Target, mannitol-specific phosphotransferase enzyme IIA component: MEEIKMLFGFGKKKKAEQEAKDIKKEVVEKKPLLMKENIVLNCERMEKNDTIRKVGQILVDSGYVKEDYIEGMIARELTFSTNMGNCIALPHGTNEVKKEVLESGIAVLTFPEGTDWGGEDVKLVIGIAGVGDEHLEILANIATKLVSMEEVDKLVNGNSVDLIYDTFMKED

Starting design, an 83-residue minibinder: MEKIYENENYSLYVEKKEKYDEDSGKVRIMLFFFLYYEDNGEPEWDLIRIEYKYVDPEDADRVIEEIIEESLKELKEELKKLF

Modelled complex:
Amino acid sequence: MEEIKMLFGFGKKKKAEQEAKDIKKEVVEKKPLLMKENIVLNCERMEKNDTIRKVGQILVDSGYVKEDYIEGMIARELTFSTNMGNCIALPHGTNEVKKEVLESGIAVLTFPEGTDWGGEDVKLVIGIAGVGDEHLEILANIATKLVSMEEVDKLVNGNSVDLIYDTFMKED
Amino acid sequence: MEKIYENENYSLYVEKKEKYDEDSGKVRIMLFFFLYYEDNGEPEWDLIRIEYKYVDPEDADRVIEEIIEESLKELKEELKKLF
């Protein structure tokens, strides 16, 4: 119970913020949560599973996950769709493929004309990998930045890698 | 985070976030629904639903309760497929 509260306890960030800065100075090889090259704008409509494979392959190619994570993302979508409302989808893997995650990270696809996510269209697809239970904090933090269609439309129609990067990498 | 349901196979939890929006005069509500279960004695957590709502401040508690009740009914039905 206390470990879960610490994982979801967003109000305890002040001391962790200073430690994170010190760690960044000394841990040169750790990948950032999002790299600008993992933001792909203006994707054309695709089948849902093809979209999951596309965003998962970006995570593989960038070294966040091993190849088998992708099939775990497909399997996770079958239990509870990752369509989270506001035209966003947050595909991520099952618990069984947590071992395939090398570093926590995300990749972002935009679909200005929408893409199918189980009979409903989404415009923003964010593939997510988290070491251990870090996926929960990543999912929640992304969702807090996308609380309405207006915010989602700004990112999608803004057509800017820098805008998307700054939105998800900005500290709150 | 509050446990809203459990049985022998799984537990459901909700985390609430509320923020007053000065521009609209409304409260932004977000409800995160987490699934907990054990797989071979190991705890497993996942986020399985998010609900969003803008409401008048006086309605926030009532709307939160309504969303939780409706979401719980739906999630329990969906979870029958897995457990």
């Amino acid at each position: 119970m206390e470990e879960i509260k610490m994982l979801f306890g967003f109000g305890k960030k002040k001391k962790a913020e200073q430690e994170a800065k010190d760690i960044k100075k000394e841990v040169v090889e750790k990948k950032p949560l999002l790299m600008k090259e993992n933001i792909v704008l203006n994707c054309e409509r695709m089948e849902k599973n093809d979209t999951i494979r596309k965003v998962g392959q970006i995570l593989v190619d960038s070294g966040y996950v091993k190849e088998d994570y992708i099939e775990g993302m497909i399997a996770r979508e079958l239990t509870f769709s990752t369509n989270m409302g506001n035209c966003i989808a947050l595909p991520h893997g099952t618990n069984e493929v947590k071992k395939e995650v090398l570093e926590s990270g995300i990749a972002v696809l935009t679909f200005p004309e929408g893409t199918d996510w189980g009979g409903e269209d989404v415009k923003l697809v964010i593939g997510i990998a988290g070491v251990g239970d870090e996926h929960l904090e990543i999912l929640a933090n992304i969702a807090t930045k996308l609380v309405s269609m207006e915010e989602v439309d700004k990112l999608v129609n803004g057509n800017s890698v820098d805008l998307i990067y700054d939105t998800f990498m900005k500290e709150d | 985070m509050e446990k809203i349901y459990e049985n022998e196979n799984y537990s459901l939890y909700v985390e609430k976030k509320e923020k007053y929006d000065e521009d609209s005069g409304k409260v932004r509500i977000m409800l995160f629904f987490f699934l907990y279960y054990e797989d071979n004695g190991e705890p497993e957590w996942d986020l399985i639903r998010i609900e969003y709502k803008y409401v008048d401040p006086e309605d926030a508690d009532r709307v939160i309760e309504e969303i939780i009740e409706e979401s719980l009914k739906e999630l329990k039905e969906e979870l029958k497929k897995l457990f």

The site includes one helical stretch of the target bearing R76 and T79 and another running from H135 to T144. Loops contribute F80, M84, H92, N95 and V147. The binder covers this surface with strands 3 and 4, while its helix 1 rests against target T79 and F80. All structures and binding outcomes here are computed, and none is measured.

Each round applies one or more swaps to the incumbent, the best binder so far.

## Round 1: R28→Q and I48→R

Binder R28, on strand 3, rests against target V147, and I48, on strand 4, against target F80. The prediction flags this pair of swaps as probably far looser than the incumbent, and neither is kept.

The variant cannot be placed reliably on the target, so its contacts are unknown. A charge beside the F80 ring is a plausible cause, but the two swaps cannot be separated.

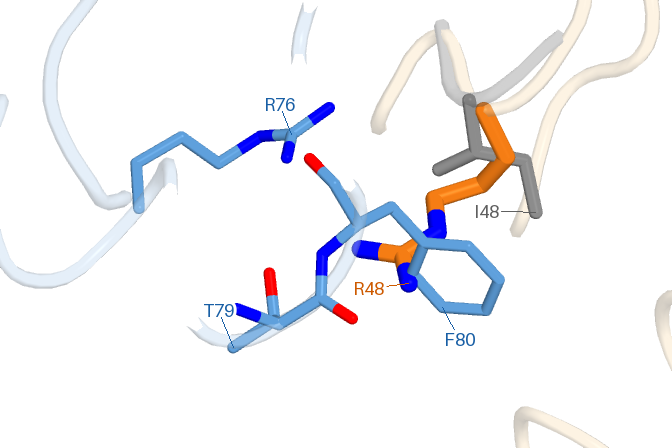
I48→R with the variant laid onto the earlier pose, showing the old side chain in gray, the new one in orange and target R76, T79 and F80 in blue. Dashes in these pictures mark polar contacts in a single prediction; the text goes by what most predictions agree on, which may be fewer bonds.

## Round 2: F32→N, W45→V and L79→Y

Binder F32 covers target A140 and A143, and binder L79 meets target F80. W45, on strand 4, contacts target I4 and L136 and makes a backbone hydrogen bond to H135. In the model, the combination seems to hurt binding and is dropped.

The binder shifts: N32 retains only target A143, V45 keeps target H135 and L136, and Y79 has no stable partner. New contacts, including a salt bridge from binder R28 to target E151, apparently fail to offset the lost nonpolar packing.

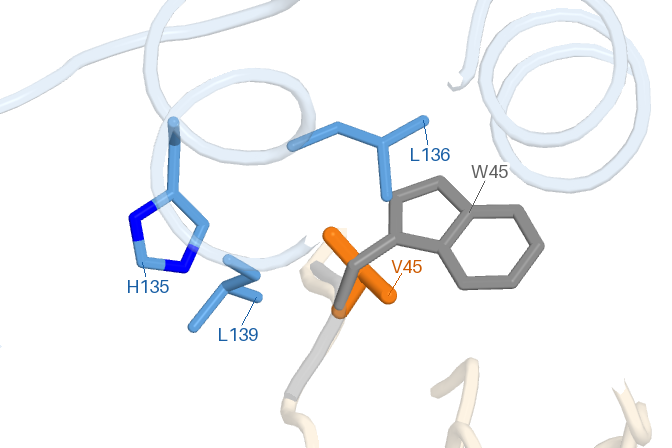
W45→V near target H135, L136 and L139, with the old binder laid onto the new pose.

## Round 3: F32→L, Y52→R and E78→Q

Binder F32 lies over target A140 and A143, and E78, on helix 1, against target F80. Y52, on strand 4, touches target V147 and hydrogen-bonds to the M84 backbone. These swaps in the binder are expected to raise affinity for the target, and all three carry forward.

R52 preserves the tyrosine's contacts and adds target N86. Q78 stays on F80, while L32 only grazes the two alanines. Wider coverage of the target loop may explain the gain, although no swap is isolated.

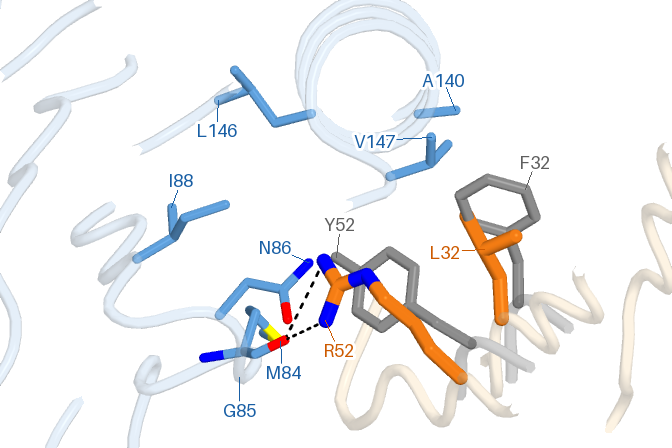
Y52→R and F32→L with target M84, G85, N86, I88, A140, L146 and V147.

## Round 4: R52→Q

Binder R52 hydrogen-bonds to the target M84 backbone and lies along N86 and V147. R52→Q is expected to weaken binding, so arginine stays.

Q52 retains only V147. Glutamine can donate a hydrogen bond, but it is probably too short to engage the loop around M84.

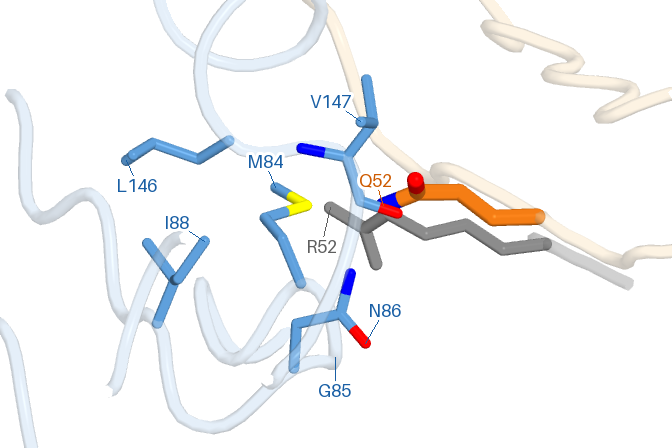
R52→Q with target M84, G85, N86, I88, L146 and V147.

## Round 5: D46→S

Binder D46, on strand 4, forms a salt bridge with target R76 and a hydrogen bond with H92. D46→S seems to diminish predicted affinity sharply and is rejected.

S46 hardly reaches either partner, and the pose moves. This single swap suggests that the carboxylate anchors the strand, a role that a short, neutral hydroxyl cannot fill.

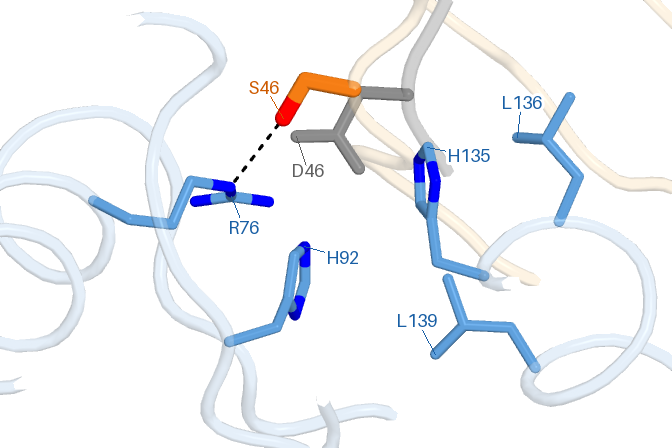
D46→S with target R76, H92, H135, L136 and L139.

## Round 6: I48→Y, R52→V and L82→N

Binder I48 contacts target F80, R52 spans target M84, N86 and V147, and L82, on helix 1, meets target T79 and F80. The computation marks the variant as probably much looser than the incumbent, which stands.

Y48 remains on F80, but V52 keeps only V147 and N82 merely brushes F80. The pose shifts, and binder L47 loses its backbone hydrogen bond to target R76. Reduced packing at both 52 and 82 likely contributes, and the bulkier Y48 may also displace the strand.

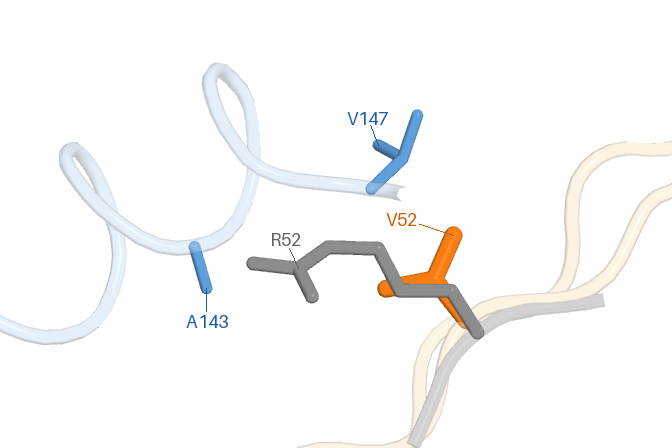
R52→V near target A143 and V147, with the old binder laid onto the new pose.

## Round 7: F34→Y, D46→G and L79→V

Binder F34, on strand 3, touches target L136, D46 pairs with target R76 and H92, and L79 sits against target F80. Together the swaps appear to hurt modelled binding severely, and the set is discarded.

Y34 and V79 keep their partners, whereas G46 has no lasting contact. The binder moves and loses hydrogen bonds to target N95 and H135. Given round 5, removal of the carboxylate is the likeliest cause.

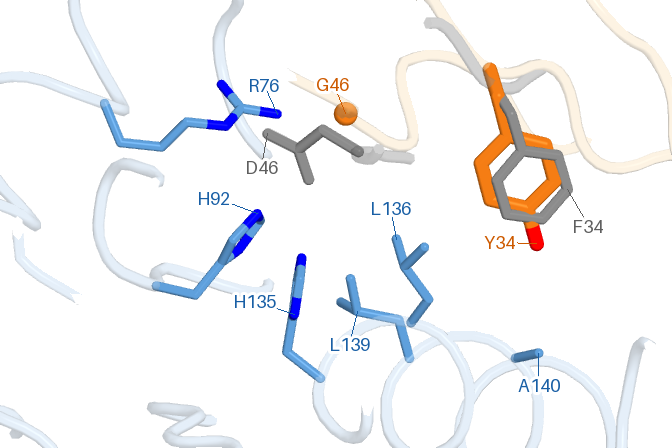
D46→G and F34→Y with target R76, H92, H135, L136, L139 and A140.

## Round 8: F34→Y and R52→W

Binder F34 contacts target L136, while R52 touches target N86 and V147 and hydrogen-bonds to the M84 backbone. The two swaps are expected to increase affinity for the target, and both enter the incumbent.

W52 gives up that hydrogen bond but spreads across target M84, G85, N86, I88, A143 and V147. Y34 stays on L136, and binder M30 loses V147. The broad indole ring plausibly fills the space between the target's loop and helix, though Y34 may share the credit.

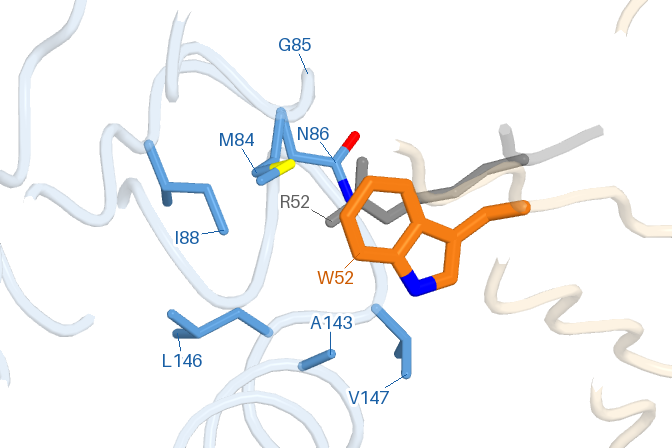
R52→W with target M84, G85, N86, I88, A143, L146 and V147.

## Round 9: R28→Y and W52→R

Binder R28 leans on target V147, and W52 bridges the target's M84 loop, A143 and V147. This pair is expected to leave binding about as it is, so the incumbent is retained.

R52 recovers the hydrogen bond to M84 but otherwise contacts only N86. Y28 touches V147 and hydrogen-bonds to its backbone. A gain at 28 may balance a loss at 52, but neither swap is tested alone.

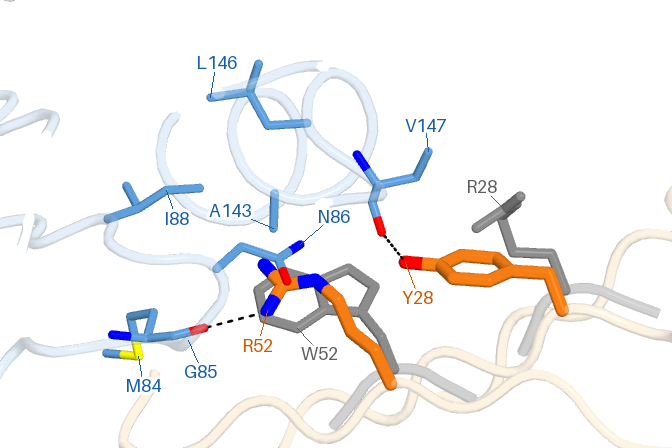
W52→R and R28→Y with target M84, G85, N86, I88, A143, L146 and V147.

## Round 10: I50→E

Binder I50, on strand 4, sits against target M84. I50→E seems to reduce computed affinity greatly and is not kept.

No dependable pose emerges. The likely problem is the cost of stripping water from a carboxylate to place it against a nonpolar methionine.

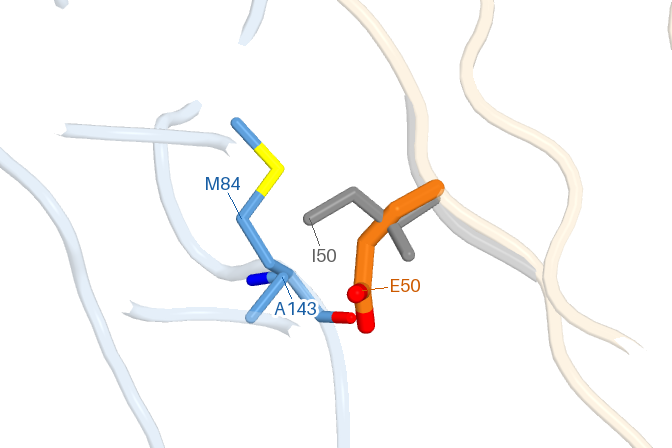
I50→E near target M84 and A143, with the variant laid onto the earlier pose.

## Round 11: W45→Y and I48→A

Binder W45 covers target L136 and makes a backbone hydrogen bond to H135, while I48 meets target F80. The prediction flags the pair as probably looser than the incumbent, which is unchanged.

Y45 contacts target F8, D133 and L136 but lacks the hydrogen bond. A48 still touches F80, as binder L35 now does, while Q78 loses that contact. The missing bond and alanine's smaller surface could each contribute.

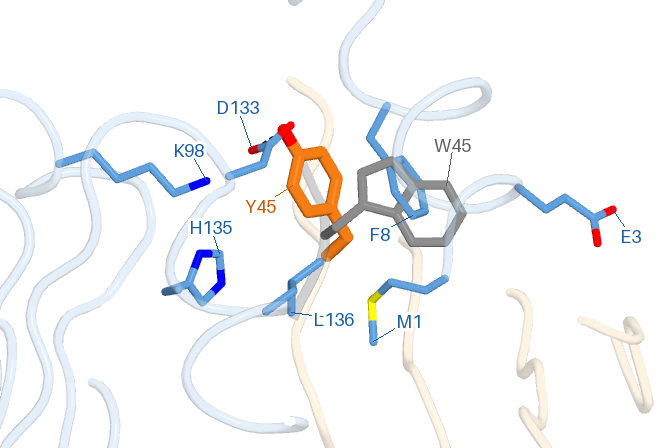
W45→Y with target M1, E3, F8, K98, D133, H135 and L136.

## Round 12: L47→K and Q78→R

Binder L47, on strand 4, rests on target L139, and its backbone hydrogen-bonds to target R76. Binder Q78 touches target F80. In the model, these swaps seem to hurt binding badly, and both are dropped.

The variant has no trustworthy placement. Lysine would put a charge against nonpolar L139, and added positive charge may also be unfavorable near target R76.

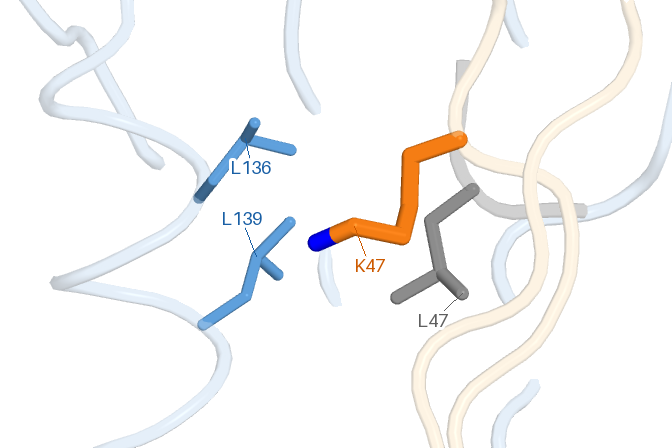
L47→K with target L136 and L139.

## Round 13: L47→M

Binder L47 again starts with its side chain on target L139 and its backbone bonded to target R76. L47→M in the binder is expected to raise affinity and is carried forward.

M47 keeps both interactions and also reaches target A140. The longer, flexible side chain probably follows the helix surface more closely while remaining nonpolar.

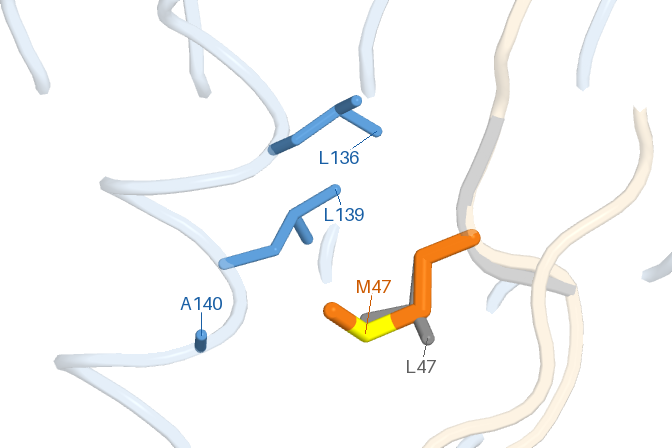
L47→M with target L136, L139 and A140.

## Round 14: M30→V and L79→T

Binder M30, on strand 3, lies against target A143 and T144, and binder L79 against target F80. The pair is expected to improve binding, giving a new incumbent.

V30 only skims target A143 and V147, the binder's new T79 stays on F80, and binder K17 picks up target T144. These contacts do not clearly explain the gain.

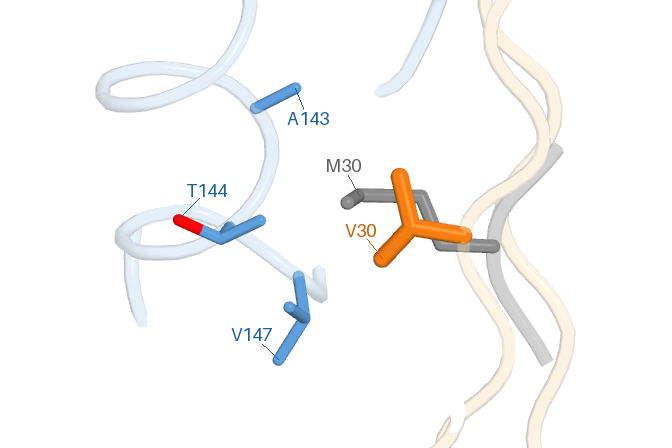
M30→V with target A143, T144 and V147.

## Round 15: D23→A

Binder D23 lies in a loop with no persistent target contact. D23→A seems to leave predicted affinity essentially intact and is not adopted.

A23 likewise has no partner, which suggests that this position matters little to the interface.

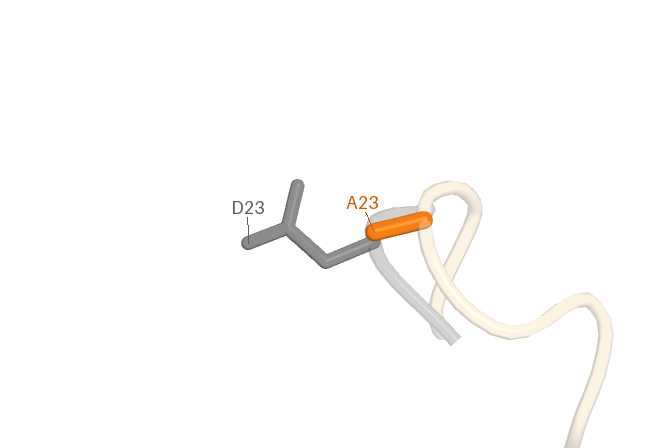
D23→A, with no target residue close enough to be drawn.

## Round 16: R28→A, E44→D and M47→F

Binder R28 touches target V147, and E44, on strand 4, hydrogen-bonds to target N95. M47 covers target L139 and A140, with its backbone bonded to R76. The computation marks this set as probably far looser than the incumbent, and it is rejected.

A28 still meets V147, and D44 touches N95 without the hydrogen bond. F47 keeps R76 and L139 but exchanges A140 for target M84. The shorter acid and the rigid ring are both plausible causes, and an effect of A28 cannot be excluded.

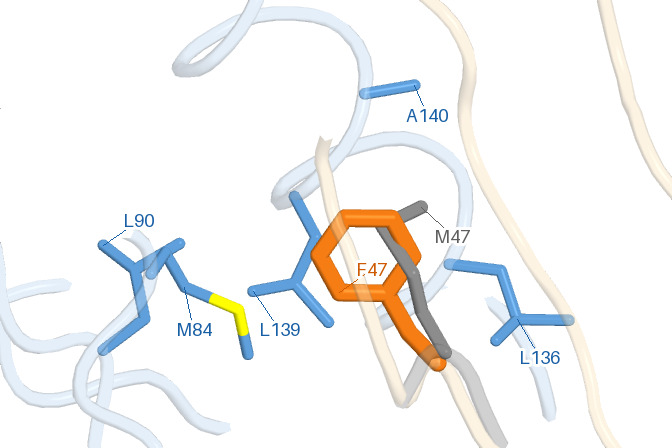
M47→F with target M84, L90, L136, L139 and A140.

## Final design

The best design overall is the incumbent from round 14: MEKIYENENYSLYVEKKEKYDEDSGKVRIVLLFYLYYEDNGEPEWDMIRIEWKYVDPEDADRVIEEIIEESLKELKEQTKKLF

It differs from the start by M30→V, F32→L, F34→Y, L47→M, Y52→W, E78→Q and L79→T. It is predicted to bind far better than the starting design, and its interface is modelled with confidence.

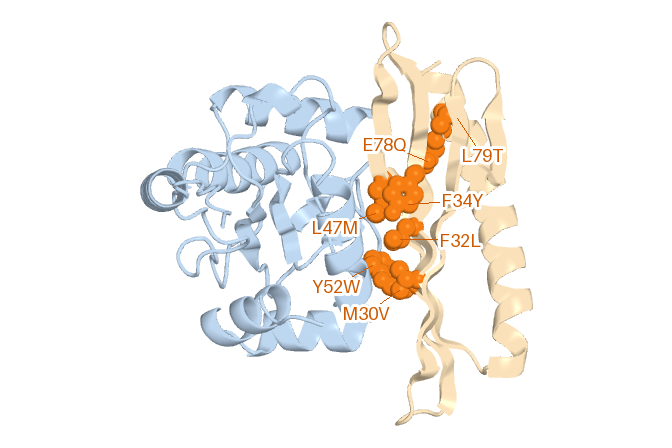
The final complex, with the target in pale blue, the binder in pale orange and side chains that differ from the start as orange spheres.

## What the predictions favor

Binder strand 4 carries most of the interface. The predictions favor aspartate at 46 to pair with target R76 and H92, a flexible nonpolar methionine at 47 for target L139 and A140, and isoleucines at 48 and 50 for target F80 and M84. Position 52 suits a side chain large enough to reach the target's M84 loop: tryptophan serves well, and arginine does comparably when accompanied by Y28. Binder E44 and W45, facing target N95 and L136, appear worth retaining, although they change only alongside other swaps.

Around this core, helix 1 surrounds target F80 through binder L75, Q78, T79 and L82, and strand 3 tolerates smaller nonpolar residues at 30 and 32. The clearest things to avoid are removing the acid at 46, placing an acid at 50 and shortening the side chain at 52. Evidence from combined swaps also argues against positive charge at 47 or 48 and a rigid aromatic ring at 47.